Fitting a nanobody to a bulb-type lectin domain

How does a binder grip a surface where oily rings lie among amides, a hydroxyl and an acid? Covering nonpolar groups is usually favorable, but polar groups that lose their water need new partners. That is the problem posed by this site on a bulb-type lectin domain-containing protein from Marasmiineae, and the binder facing it is a 116-residue nanobody.

Target sequence: MFLKQLLCVTALLASALSQSFVYPYGDELPENGALERGYGLISPSGAVTFGLTESGDLLLSALGKTLWSVTGTDASFVIMQPDGNLVAYTAQFVPVWFTNTVGNDHPYNLLCQDDGNLVLYEGGNIPVWYTNTAGQVP

Starting nanobody: QLQLVESGGGLVQAGGSMRLSCAASGSISNKLMGWHRQAPGKQRELVAAIYLTIAEYDDSVKGRFTISRDNTKNTVYLQMNSLKVEDTAVYYCARLRLGTIVADYWGQGTQVTVSS

In silico complex, binder last:
């Protein structure tokens, strides 16, 4: 009886701690691509995910381990702007976090990579911002 | 060049409802769109804005007005319920810039008159 109750509690707790997103872009957020709460990117292997949680946190995870996060901003969406800046906005369209990567060398895209890194590329191949989490996949 | 054309305005009694439409000549699916209004002798003010599924309202209309969009028709709507005489204004559709909320395209406007 107590073992069944413990298994139910641990299963619910594990389910409450896991984060899953909807992945309309796969691993790449292109210019003008936006992620609302509940949406994210998933690396090609499926091991690494990035997204905006229902509480407005930016979350990078690998196999259940948090690699990088931004909390407390009240963000409602994040957009890869064509000016090269990745910006999180509130529901009032107020910027609350950004990479500060404004530039002219298109395209700008954000990649969620199998190595555990989240990288903003300029010109398709020049990293101009990253979480510095390569190699942290368990 | 984006063109915005409002329709649906007219005369309505206080407490009534009205739906405004804004037809865009191009895609608005990834654009911040808004409704402004200008009452006689007053400055034009933002009433509602929508980006993706996220809508924001001026406090004076919150709970009474609903902004929505149909991306397949390139159209933005403003459903106005429980209308008050102070809602009387010319209503303008606009495309806005994220971050600054400055309009870069305006419609010609549609008159809404709420009678007591």
């Amino acid at each position: 009886m107590f073992l069944k109750q413990l298994l139910c509690v641990t299963a619910l707790l594990a389910s409450a701690l896991s984060q899953s997103f909807v992945y309309p872009y796969g691993d790449e957020l292109p210019e003008n691509g936006a992620l609302e709460r509940g949406y994210g990117l998933i690396s090609p292997s499926g091991a690494v995910t990035f997204g905006l949680t229902e509480s407005g946190d930016l979350l990078l995870s690998a196999l259940g381990k948090t690699l990088w996060s931004v909390t407390g901003t009240d963000a409602s969406f994040v957009i890869m702007q064509p000016d090269g800046n990745l910006v999180a906005y509130t529901a009032q369209f107020v910027p609350v976090w950004f990479t500060n990567t404004v530039g002219n060398d298109h395209p700008y895209n954000l990649l969620c990579q199998d190595d555990g890194n989240l990288v903003l590329y300029e010109g398709g191949n020049i990293p101009v911002w990253y979480t510095n989490t390569a190699g942290q996949v368990p | 060049q984006l063109q915005l054309v409002e329709s649906g305005g007219g005369l309505v009694q206080a407490g009534g409802s009205m739906r405004l439409s804004c037809a865009a000549s191009g895609s608005i699916s990834n654009k911040l769109m808004g409704w402004h209004r200008q009452a006689p002798g007053k400055q034009r003010e933002l009433v509602a804005a929508i980006y993706l599924t996220i809508a924001e309202y001026d406090d004076s209309v919150k709970g009474r007005f609903t902004i929505s969009r149909d991306n397949t028709k390139n159209t933005v709507y403003l459903q106005m319920n429980s209308l008050k005489v102070e809602d009387t204004a010319v209503y303008y559709c606009a495309r806005l810039r994220l971050g600054t909320i400055v309009a870069d395209y305006w419609g010609q406007g549609t008159q809404v008159t709420v009678s007591s």

All structures and effects on binding described here are computed predictions, not laboratory measurements. Residues are numbered sequentially along each chain, not by an antibody scheme.

At the start, all three binding loops meet the target's Phe93, through binder Leu32 in CDR1, Ala49, Tyr51, Ile54 and Glu56 in CDR2, and Leu98 in CDR3. Each mutant is made from the running best, initially this starting design.

Is the Leu52Gln mutant predicted to bind the target more tightly than the running best?

Result: No; predicted binding is weaker. Binder Leu52, in CDR2, has no stable partner on the target, yet with glutamine there the nanobody cannot be placed reliably. The contacts do not explain the loss.

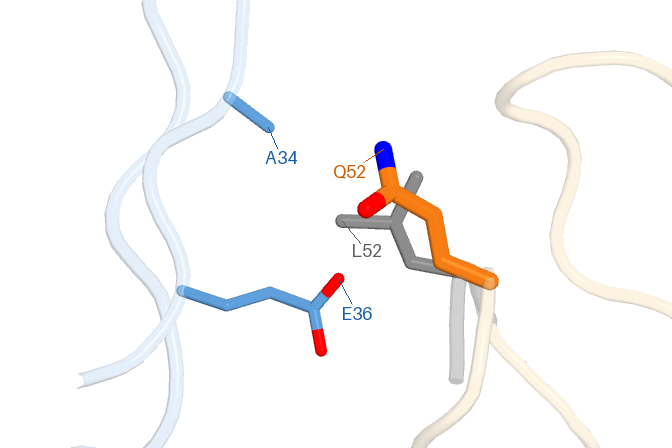
Leu52Gln near target Ala34 and Glu36, with the old side chain in gray, the new one in orange and target residues in blue. These views use one predicted model apiece and draw its polar contacts as dashes; only those that persist from model to model count as bonds in the text.

Is the Glu56Arg mutant an improvement over the running best?

Result: Yes, a predicted improvement. Binder Glu56 only rests against target Phe93. Arginine keeps that contact, reaches target Ala91, hydrogen-bonds to Ser76 and forms a salt bridge with Glu36. A long, positive side chain probably suits this acidic spot better than a second acid does. The swap is carried forward.

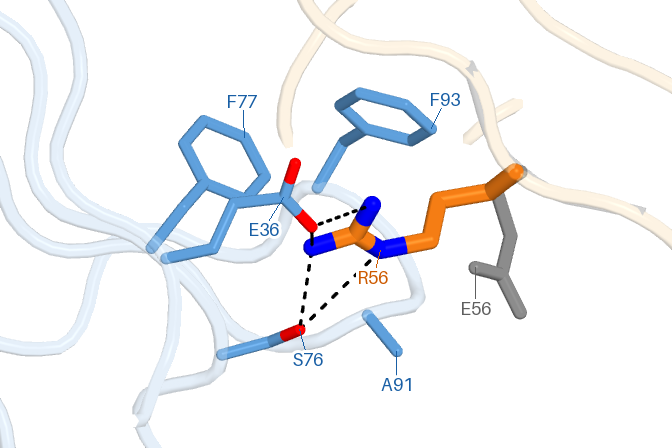
Glu56Arg with target Glu36, Ser76, Phe77, Ala91 and Phe93.

Does the mutant combining Tyr51Leu and Thr53Ile show enhanced affinity over the running best?

Result: No, computed affinity is greatly diminished. In the running best, binder Tyr51 hydrogen-bonds to target Gln81 and lies against Tyr89 and Phe93; leucine touches only Ile79 and Phe93. Nearby in CDR2, position 53 trades a hydrogen bond to the target's Asn32 backbone for contact with Ala34. Binder Leu52 gains target Asn32, while binder Leu98 loses Phe93. Losing the tyrosine's ring and hydroxyl is a plausible cause, but the two swaps cannot be separated.

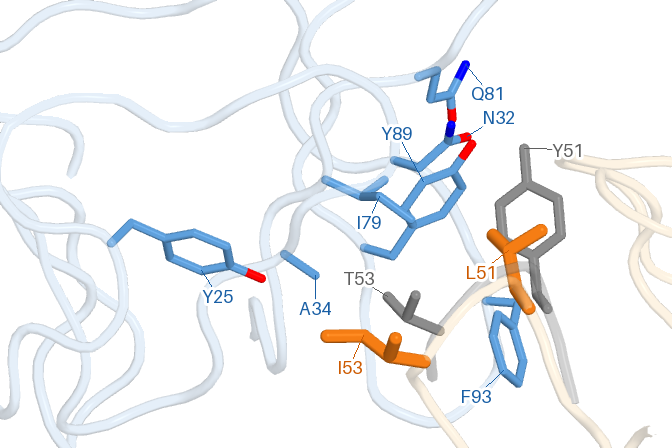
Tyr51Leu and Thr53Ile with target Asn32, Ala34, Ile79, Gln81, Tyr89 and Phe93.

With Leu32Tyr and Leu98Glu, is the nanobody expected to bind more tightly than the running best?

Result: No; expected binding is far weaker. Both binder leucines lie against target Phe93, and the mutant has no dependable binding orientation. Extra bulk at one position or a charge at the other could disturb the nonpolar cover around that ring.

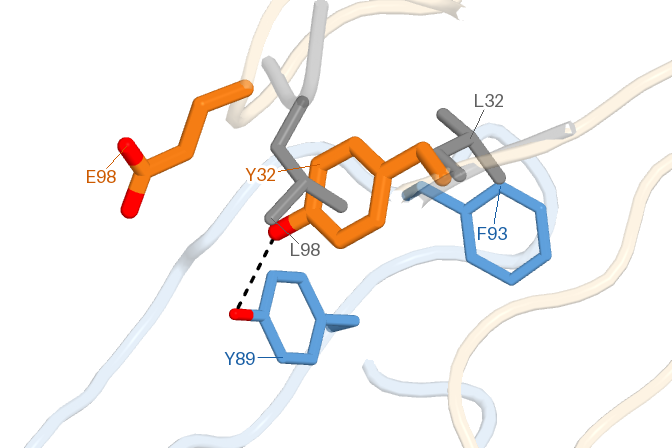
Leu32Tyr and Leu98Glu with target Tyr89 and Phe93.

Does the Thr53Val mutant improve on the running best?

Result: Yes, it is a modelled improvement. Binder Thr53 hydrogen-bonds to the backbone of target Asn32, whereas valine, similar in shape but lacking the hydroxyl, only grazes Asn32 and Ala34. The contacts do not account for the gain, though the hydrogen bond may not have repaid the cost of taking the hydroxyl out of water. Val53 joins Arg56 in the running best.

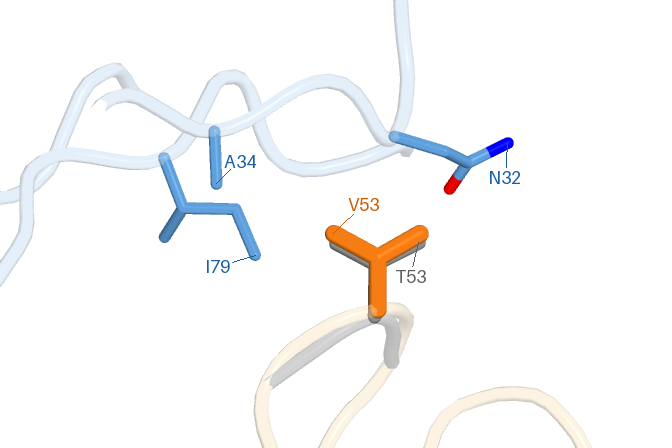
Thr53Val with target Asn32, Ala34 and Ile79.

Does Leu32Tyr on its own enhance affinity over the running best?

Result: No, predicted affinity is sharply diminished. Binder Leu32 sits against target Phe93, and with tyrosine no convincing complex emerges. This swap is therefore damaging even without Leu98Glu, perhaps because the larger, rigid side chain does not fit beside the target's ring.

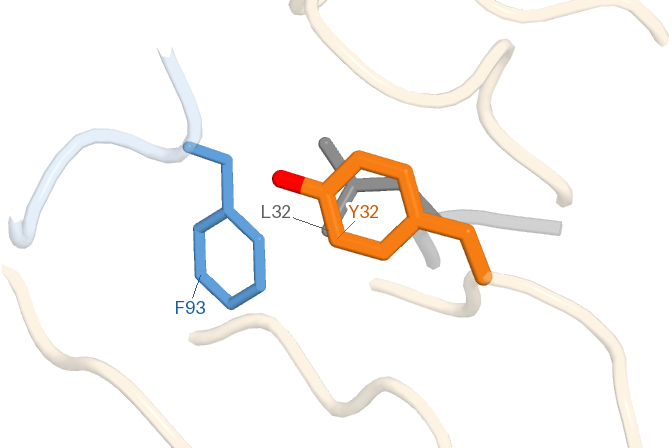
Leu32Tyr with target Phe93.

Is the mutant carrying Leu98Glu and Gly99Val predicted to bind more tightly than the running best?

Result: No; predicted binding is much weaker. In CDR3, Leu98 covers target Tyr89 and Phe93, while Gly99 makes a backbone-to-backbone hydrogen bond with Phe93. The glutamate merely brushes target Gln81, Tyr89 and Phe93, and the valine loses the hydrogen bond and scarcely reaches target Pro95. A charge may be unwelcome against the rings, or valine may resist a backbone shape that glycine adopts easily.

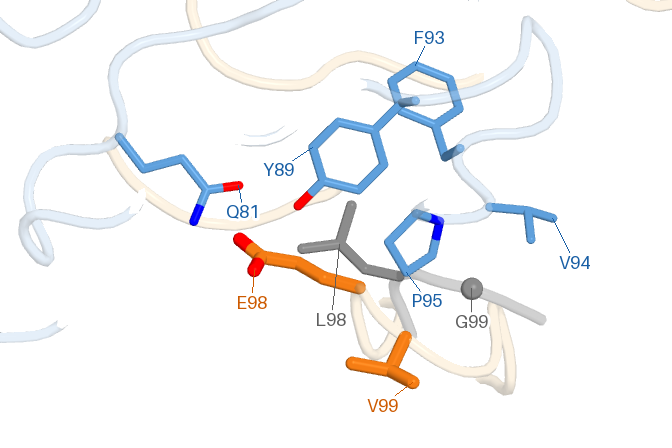
Leu98Glu and Gly99Val with target Gln81, Tyr89, Phe93, Val94 and Pro95.

Is the Arg56Leu mutant an improvement over the running best?

Result: No, it is predicted to be a large step backward. Leucine can supply neither the salt bridge to target Glu36 nor the hydrogen bond to Ser76, and the nanobody's placement becomes uncertain. This suggests that arginine's charged tip matters, beyond any packing by its hydrocarbon stem.

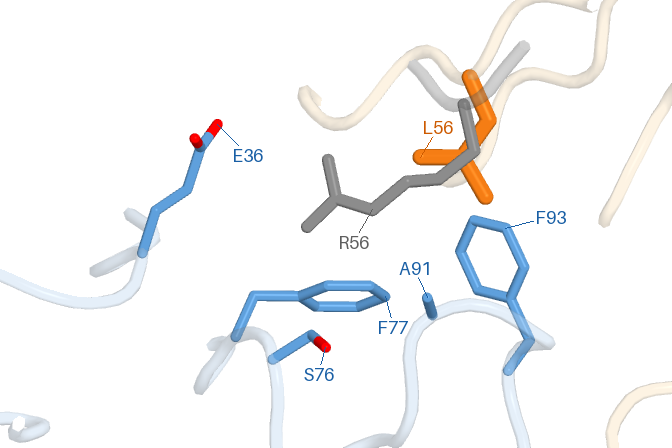
Arg56Leu with target Glu36, Ser76, Phe77, Ala91 and Phe93.

Do Leu52Val and Arg56Gln together enhance affinity over the running best?

Result: No, modelled affinity is diminished. Binder position 52 shifts from touching target Ile79 and Pro82 to touching Asn32 and Ile79. Binder Gln56 retains target Ala91 and Phe93 but neither of arginine's polar links, and binder Ile54 slips off Phe93. The outcome fits a need for positive charge at 56, although the valine may also contribute.

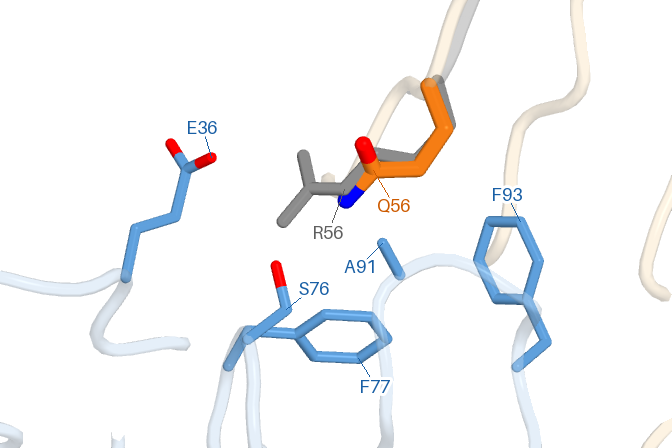
Arg56Gln with target Glu36, Ser76, Phe77, Ala91 and Phe93.

Is the mutant with Tyr51Arg and Leu52Arg expected to bind more tightly than the running best?

Result: No; expected binding is far weaker. The original pair covers target Ile79, Pro82, Tyr89 and Phe93 and hydrogen-bonds to Gln81, while the mutant finds no trustworthy fit. Two adjacent positive charges probably sit poorly on this uncharged patch.

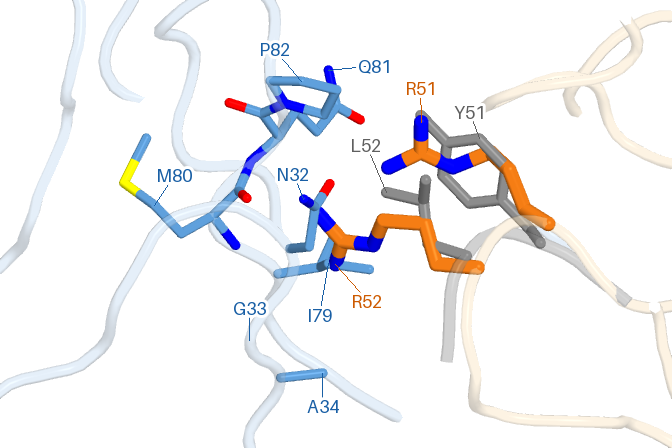
Tyr51Arg and Leu52Arg with target Asn32, Ala34, Ile79, Gln81 and Pro82.

Does pairing Leu32Lys with Ile54Glu improve on the running best?

Result: No, the prediction is a major step backward. Binder Leu32 touches target Phe93, and binder Ile54 spans target Ala34, Glu36, Phe77 and Phe93. With both positions charged, the complex cannot be modelled with confidence. Lost nonpolar packing could be responsible, as could repulsion between the new glutamate and target Glu36.

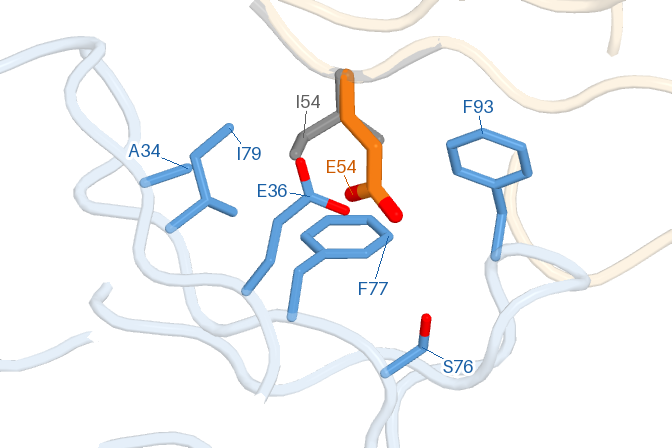
Ile54Glu with target Ala34, Glu36, Phe77 and Phe93.

Does the mutant combining Asn30Val and Leu98Arg show enhanced affinity over the running best?

Result: No, computed affinity is diminished. Binder position 30, in CDR1, skims target Pro82 both before and after. Binder Arg98 hydrogen-bonds to target Gln81 and Tyr89 and still leans on Tyr89, but both it and binder Ile101 lose Phe93. The new hydrogen bonds apparently fail to make up for uncovering that ring, though neither swap is tested alone.

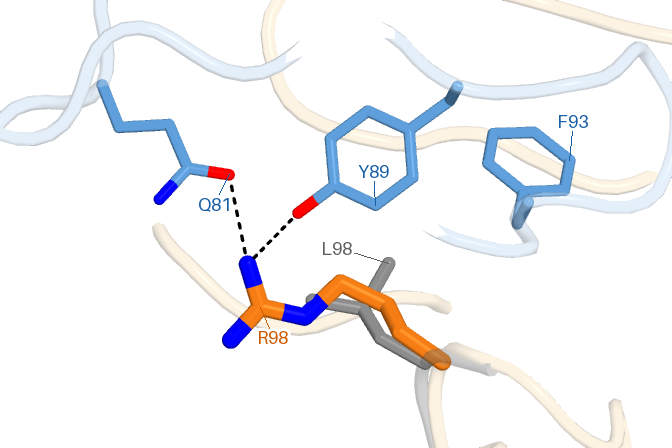
Leu98Arg with target Gln81, Tyr89 and Phe93.

With Leu52Ala and Ile101Leu, is the nanobody predicted to bind more tightly than the running best?

Result: Yes, predicted binding is tighter. Binder Leu52 rests on target Ile79 and Pro82, whereas alanine makes only faint contact with target Asn32 and Ile79. In CDR3, Leu101 meets target Phe93 as isoleucine did, and binder Tyr51 gains contact with target Phe77. A smaller neighbor may let the tyrosine settle in, or leucine's shape may fit Phe93 better. Neither swap can claim the credit alone, and both are carried forward.

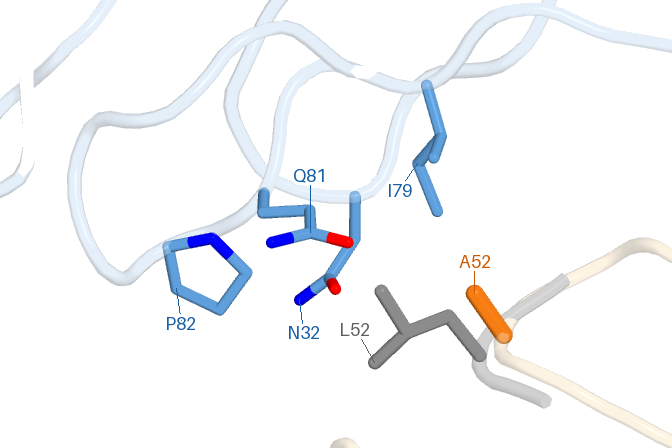
Leu52Ala with target Asn32, Ile79, Gln81 and Pro82.

Is the mutant carrying Asn30Gly and Tyr51Leu an improvement over the running best?

Result: No, it is modelled as a long step backward. Binder Gly30 keeps only a trace of asparagine's contact with target Pro82. Binder Leu51 retains target Ile79, Tyr89 and Phe93 but loses Phe77 and the hydrogen bond to Gln81. Elsewhere, binder Ala52 settles onto target Asn32 and Ile79, binder Arg56 exchanges Ala91 for Phe77, and binder Leu98 leaves Phe93. Both mutants containing Tyr51Leu fare badly, which points to the tyrosine without isolating it.

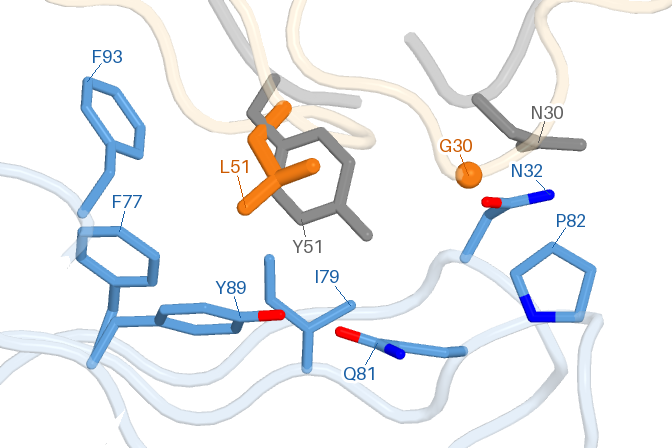
Tyr51Leu and Asn30Gly with target Phe77, Ile79, Gln81, Pro82, Tyr89 and Phe93.

Do Asn30Val and Leu101His together enhance affinity over the running best?

Result: No, predicted affinity is greatly diminished. Binder Val30 lies against target Pro82 just as asparagine does. Binder His101 gives up leucine's contact with target Phe93 and instead hydrogen-bonds to the backbone of Gln92. Trading cover on Phe93 for a polar link again looks costly, but Asn30Val accompanies both this swap and Leu98Arg, so it may share the blame.

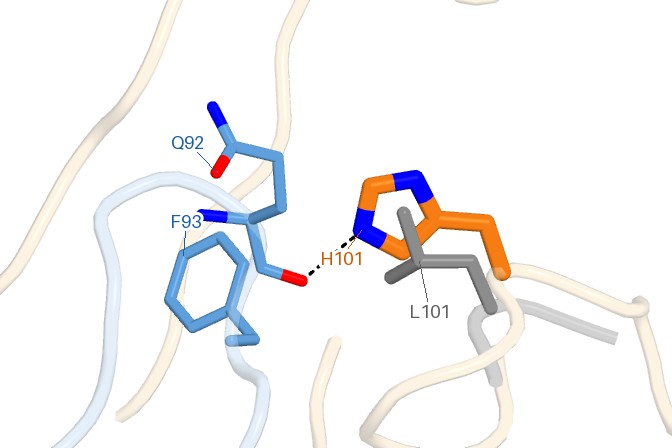
Leu101His with target Gln92 and Phe93.

The best design overall carries Leu52Ala, Thr53Val, Glu56Arg and Ile101Leu. It is predicted to bind far better than the starting nanobody, and its interface is modelled with confidence.

Final nanobody: QLQLVESGGGLVQAGGSMRLSCAASGSISNKLMGWHRQAPGKQRELVAAIYAVIARYDDSVKGRFTISRDNTKNTVYLQMNSLKVEDTAVYYCARLRLGTLVADYWGQGTQVTVSS

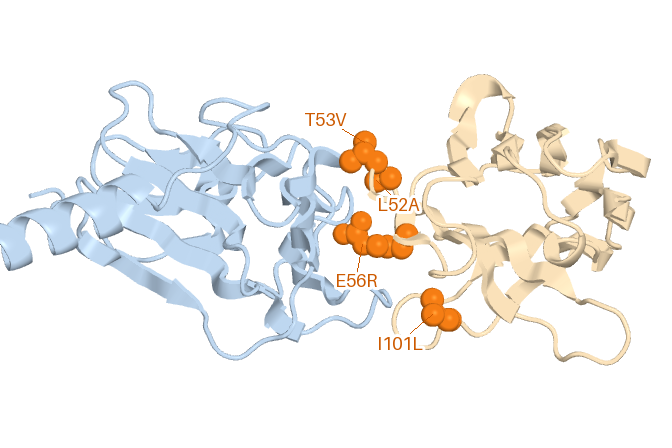
The whole final complex, with the target in pale blue, the binder in pale orange and side chains that differ from the start as orange spheres.

So what does this target want from a binder? The predictions favor a largely nonpolar enclosure for target Phe93, built from binder Leu32, Ala49, Tyr51, Leu98 and Leu101, with Gly99 bonding to its backbone. They favor arginine at binder position 56, where it pairs with target Glu36 and Ser76. Tyrosine appears to suit position 51, spanning several nonpolar residues while bonding to target Gln81, and isoleucine appears to suit 54, over target Ala34, Glu36 and Phe77. Modest nonpolar side chains do best at binder positions 52 and 53.

The predictions argue most directly against tyrosine at binder position 32, glutamine at 52, and leucine or glutamate at 56. On the less direct evidence of paired swaps, they also discourage replacing binder Asn30, Tyr51 or Gly99, or putting charged or polar side chains at 32, 54, 98 or 101, even when these bring new hydrogen bonds.